# Designing a minibinder against ribosomal protein uL30

The binder covers a patch of the large ribosomal subunit protein uL30 from Acidobacteriota, where a largely hydrophobic loop lies between strand residues and a helix bearing two arginines. Every structure here is computed, and every statement about binding is a prediction from a modeled interface, not a measurement.

Target sequence: MSAQKKTASSGTVKIKWVVSFISCTDDMRQTIRGLGLRRLHQVVERADTPETRGMIHKVRHLVEVVK

Starting binder, 89 residues: SNPRDEKWANMSEEVFFELLDQIRAMIAYLREKRRKGEERSKLFIMNKAHLRLAVRAVEVKIKKSPELATEEVRELLREARELLRELDQ

Backbone model:
Amino acid sequence: MSAQKKTASSGTVKIKWVVSFISCTDDMRQTIRGLGLRRLHQVVERADTPETRGMIHKVRHLVEVVK
Amino acid sequence: SNPRDEKWANMSEEVFFELLDQIRAMIAYLREKRRKGEERSKLFIMNKAHLRLAVRAVEVKIKKSPELATEEVRELLREARELLRELDQ
């Protein structure tokens, strides 16, 4: 049985907020909020879905995916 | 006039209070990393630079909106400026 879900995942991803949004747009700030990041340097665990990955990409300069 | 300062003077109070929380977090992060001798990391350098920007932004906002310059805010800015001065030595 070959894998069919290249863009969606049933697992989770850990995301760390590492850079202040001081120089960012309101859209990027809202994306940080949407990921559930409430404190700078916080790590959160989110469902690894295309929606989550899209948000991570939008703010890729502010966050890190951690293991 | 500095275009960045004009943007910061007009930040919402919501963003202002969020930025104060981020200043607190950056201070704690930088102190911890300095204590561990980890001042060379990219994240340390970036957080130091962003703390400087965040302090400037808060200063600009409270200059335009002095009612926001509570004792708590002034103490936080003093703490941040002292840390930055120490790190620049």

The target loop runs from V18 to S23, flanked by W17, L40 and H41 and by the helical R29 and R33. The binder meets it mainly with helices 2 and 3. Each variant is compared with the parent sequence, the best design so far, and all changes are in the binder.

## 1. Q22S and Y29W

Q22S and Y29W, both in helix 2, are predicted to weaken binding. Q22 lies against target W17, F21 and L40 and hydrogen bonds to S20 and the F21 backbone, whereas the shorter serine only grazes F21 and L40. W29 keeps the contact with target H41, so position 22 is the likelier cause.

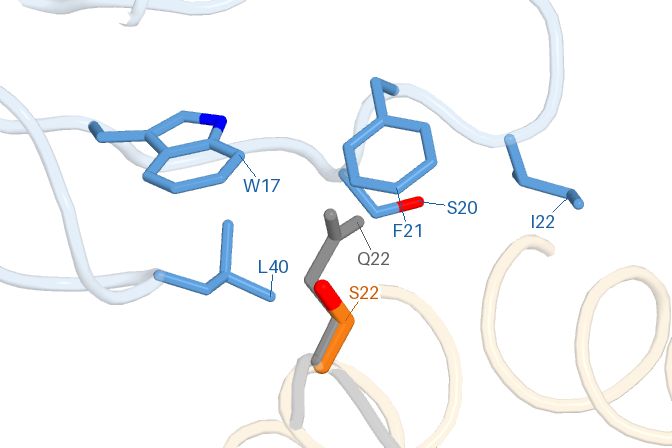
Q22S beside target W17, S20, F21 and L40, with the old side chain gray, the new one orange and target residues blue. These views use one predicted model apiece and draw its polar contacts as dashes; some don't hold up in repeat predictions, and the text doesn't count them.

## 2. E14K and A54D

E14K in helix 2 and A54D in helix 3 bring a large predicted loss. Lysine gives up the salt bridge to target R33 and puts a like charge near it. D54 gains a hydrogen bond to target S20, but placing a carboxylate where alanine brushed the hydrophobic I22 may be costly.

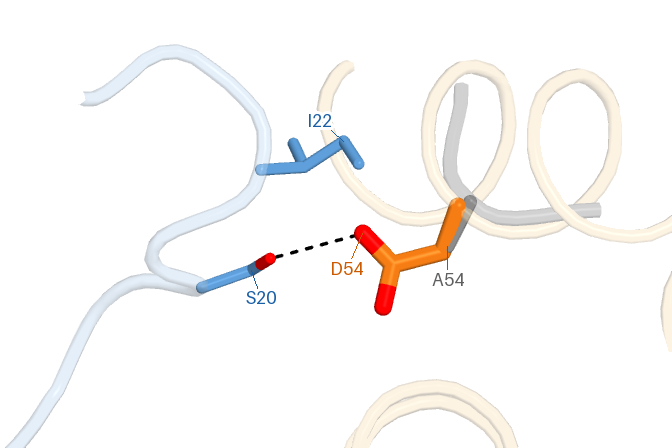
A54D with target S20 and I22.

## 3. A25S and M26E

In helix 2, A25S with M26E is predicted to destabilize the complex greatly. Serine loosens the contact with target L40. E26 still meets L40 and hydrogen bonds to target H41, but no longer covers S20, and binder Q22 loses its backbone hydrogen bond. Added polarity probably suits the surface around L40 poorly.

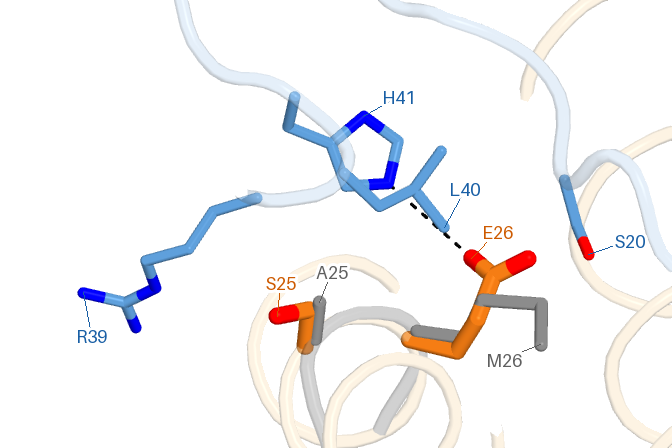
M26E and A25S near target S20, R39, L40 and H41.

## 4. Q22N and N47S

Q22N in helix 2 and N47S in helix 3 are predicted to strengthen binding. Asparagine keeps both of glutamine's hydrogen bonds and trades contact with target L40 for S20, while binder V15 and L19 now reach target F21. S47 gives up hydrogen bonds to target H41 and the V18 backbone. The shorter amide may let helix 2 settle around F21, though neither change is tested alone. Both are carried forward.

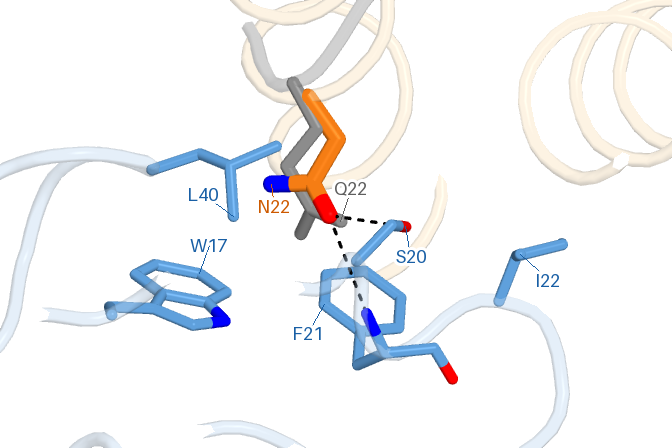
Q22N among target W17, S20, F21 and L40.

## 5. L19E and M46F

A large predicted loss follows L19E in helix 2 and M46F in helix 3. In the parent sequence, L19 covers target F21 and I22, and M46 meets V19. The variant cannot be placed reliably, so its contacts are unknown, but a charge facing the hydrophobic loop is a plausible problem.

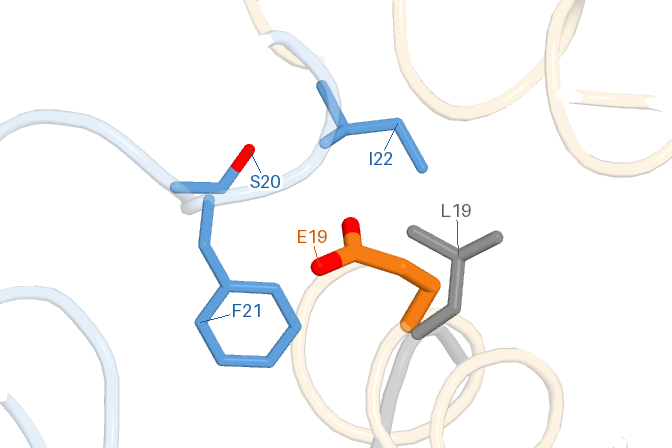
L19E with target S20, F21 and I22.

## 6. V15T and L43Y

V15T in helix 2 and L43Y in helix 3 are predicted to diminish binding sharply. Threonine keeps valine's contact with target F21 but loses R29. Tyrosine extends from target V18 to V19 and E64. Polarity at position 15 or bulk at 43 could outweigh that wider reach.

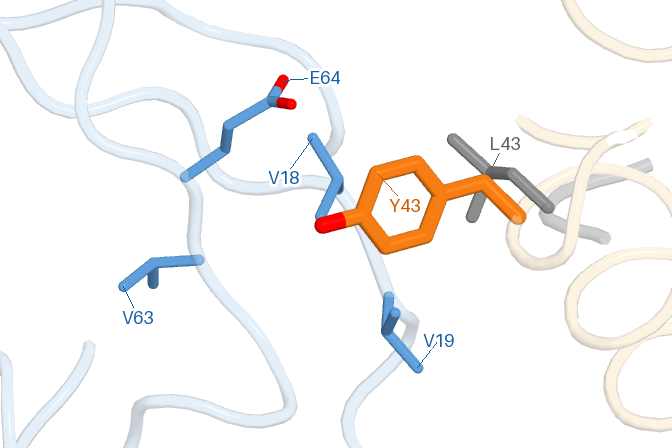
L43Y near target V18, V19 and E64.

## 7. H50M and A57V

The helix 3 changes H50M and A57V are predicted to weaken binding greatly. Both new side chains rest on target I22, which A57 only skimmed. In helix 2, however, V15 loses target R29, L19 loses F21, and N22 loses its bond to the F21 backbone. Extra bulk over I22 may displace the neighboring helix.

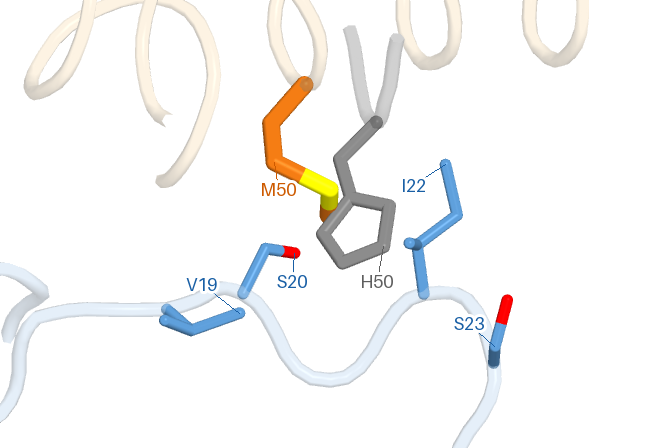
H50M beside target V19, S20, I22 and S23.

## 8. V15T and A57L

Combining V15T with A57L gives a large predicted loss. T15 leaves target F21 and scarcely reaches R29. Leucine makes fuller contact with target I22 than alanine did, yet binder L19 again loses F21, consistent with crowding at position 57, poorer packing at 15, or both.

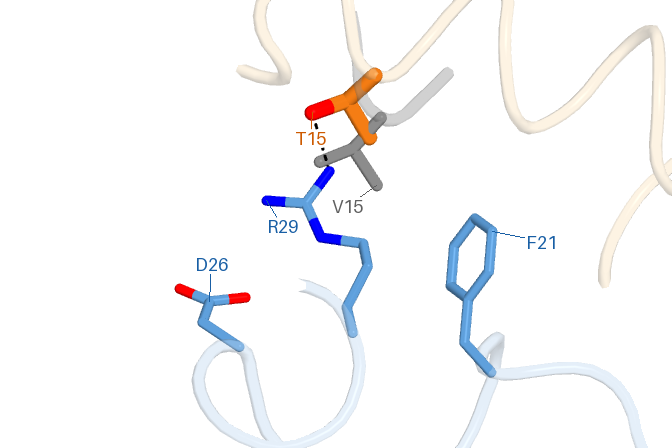
V15T with target F21, D26 and R29.

## 9. V15Y and M46V

V15Y and M46V are predicted to boost binding. Tyrosine touches the same target residues as valine, F21 and R29, while V46 nearly withdraws from V19. The contacts alone do not explain the gain, although an aromatic ring could offer both the phenyl ring and the arginine a broader face. Both changes enter the parent sequence.

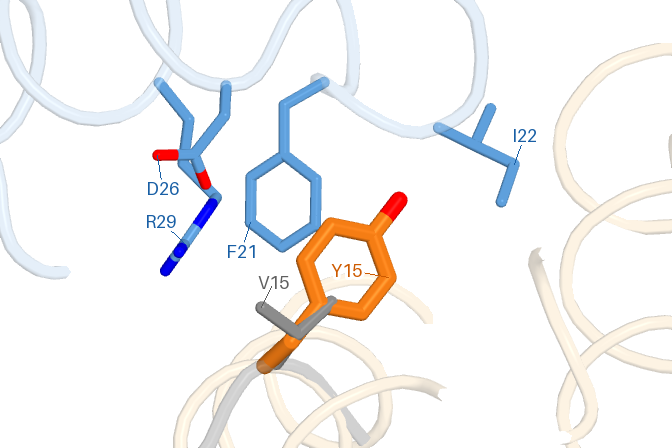
V15Y near target F21, I22, D26 and R29.

## 10. E14D and H50I

E14D with H50I is predicted to destabilize the complex. Aspartate pairs with target R29 as well as R33. Isoleucine keeps target I22 but loses histidine's packing and hydrogen bond with S23, contacts present in the current parent sequence. Binder N22 also loses its backbone bond, and these losses may outweigh the extra salt bridge.

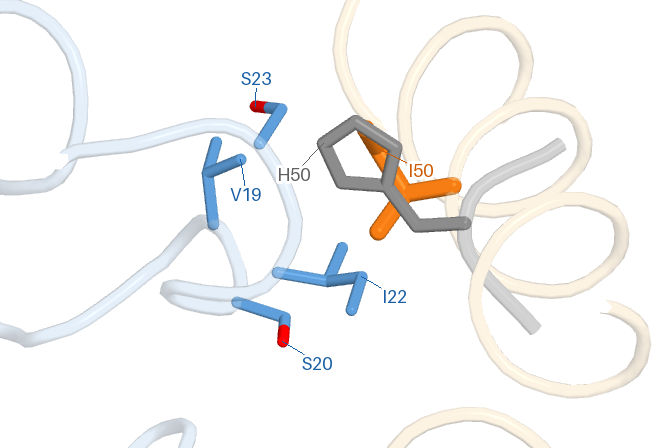
H50I beside target V19, S20, I22 and S23.

## 11. Y15D and A25Y

For Y15D and A25Y, the predicted loss is large. The parent sequence sets Y15 against target F21 and R29, and A25 against L40. No trustworthy arrangement emerges for the variant, so removing the ring and crowding L40 both remain possible causes.

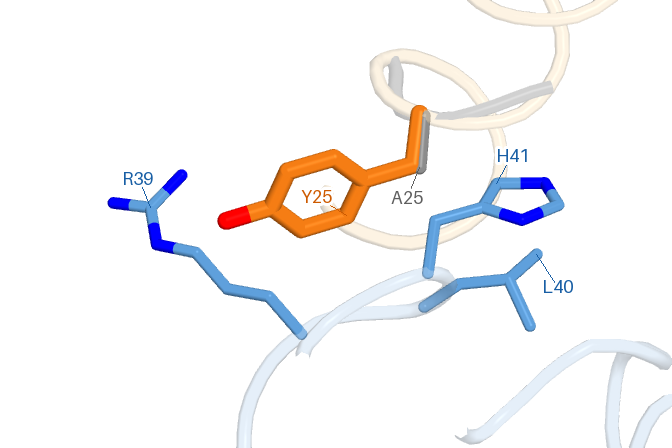
A25Y laid onto the parent sequence's pose, near target R39, L40 and H41.

## 12. E18L and N22A

E18L and N22A, both in helix 2, are predicted to diminish binding substantially. Both positions still touch target F21, but leucine cannot form the salt bridges to R29 and R33, and alanine cannot hydrogen bond to the loop through its side chain. Hydrophobic contact alone seems a poor substitute.

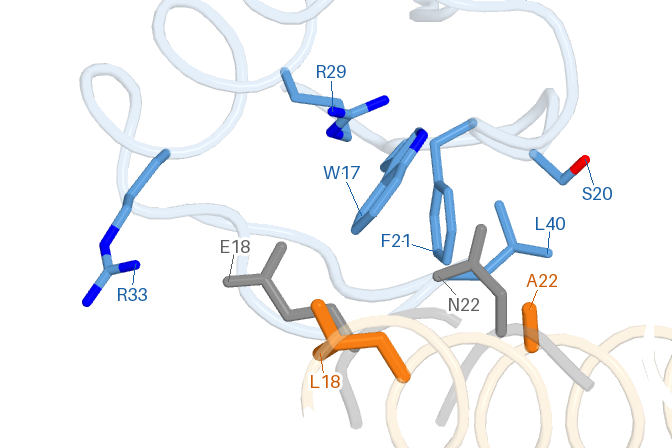
N22A and E18L with target W17, S20, F21, R29 and R33.

## 13. E18L and A54L

Pairing E18L with A54L is predicted to destabilize the complex severely. The model finds no dependable placement. The acid that bridged target R29 and R33 is gone, and leucine may not fit where A54 lightly touched I22.

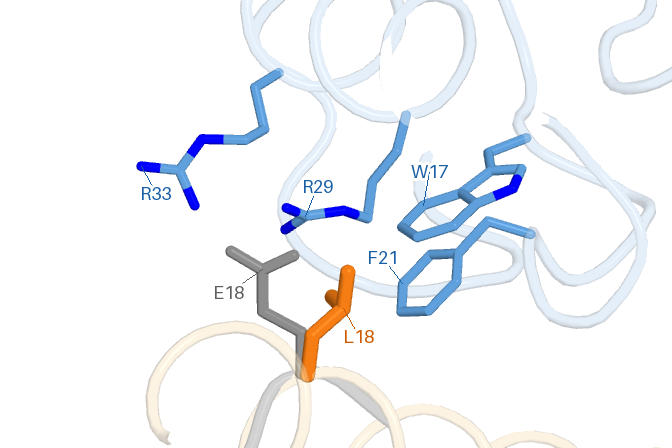
E18L laid onto the parent sequence's pose, near target F21, R29 and R33.

## 14. N22Q and V46M

N22Q and V46M restore two starting residues and are predicted to weaken binding. Glutamine keeps both hydrogen bonds and adds target L40, and methionine regains V19, but binder L19 loses target F21. This mirrors variant 4 and supports the inference that the shorter amide allows better packing around F21.

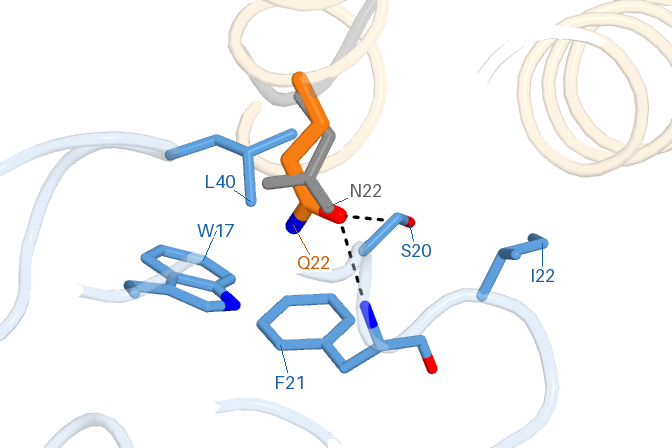
N22Q among target W17, S20, F21 and L40.

## 15. L19A and A57P

L19A and A57P produce a large predicted loss. Alanine retains target I22 but not F21. Proline meets I22, while binder W8 and H50 lose it and N22 loses its backbone bond. Both the smaller side chain at 19 and proline's tendency to distort helices could contribute.

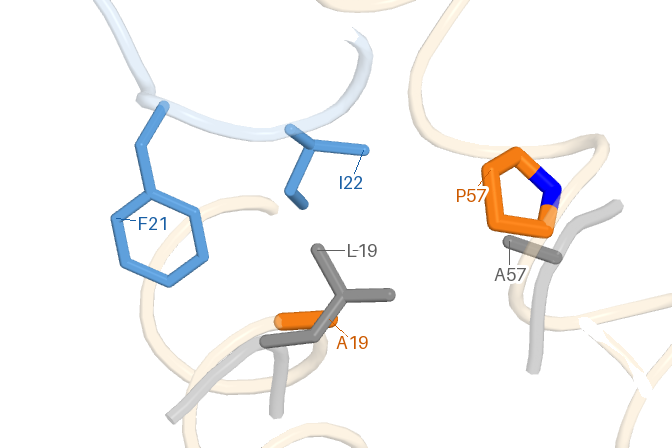
L19A and A57P with target F21 and I22.

## 16. E14D and N22H

E14D and N22H are predicted to weaken binding markedly. D14 again bridges both target arginines. Histidine adds target L40 and keeps the hydrogen bond to S20, but not the one to the F21 backbone, and binder L19 loses F21. The ring probably cannot reproduce the amide's geometry, though a cost from E14D is not excluded.

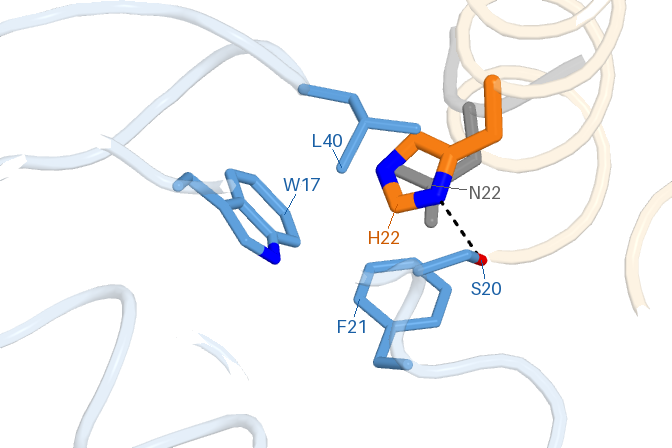
N22H beside target W17, S20, F21 and L40.

## What this target wants

The best design is variant 9, which carries V15Y, Q22N, M46V and N47S and is predicted to bind more strongly than the start, with a confidently modeled interface.

Final sequence: SNPRDEKWANMSEEYFFELLDNIRAMIAYLREKRRKGEERSKLFIVSKAHLRLAVRAVEVKIKKSPELATEEVRELLREARELLRELDQ

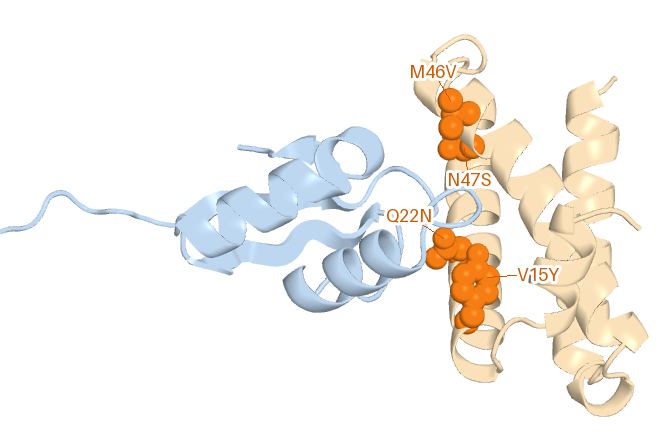
The final complex, with the target pale blue, the binder pale orange and side chains that differ from the start as orange spheres.

Because changes came in pairs, preferences at single positions are inferences. The predictions favor a hydrophobic cradle for target F21 and I22, formed by binder W8, Y15 and L19. Around it they favor specific polar partners: a short amide at 22 for target S20 and the F21 backbone, histidine at 50 for S23, and glutamates at 14 and 18 for the arginines.

Small alanines are favored at binder positions 25, 54 and 57, while close contact from 46 and 47 appears dispensable. The predictions argue against placing charges on the hydrophobic loop or beside target L40, removing the acids that face R29 and R33, and adding contacts elsewhere at the expense of the fit around F21.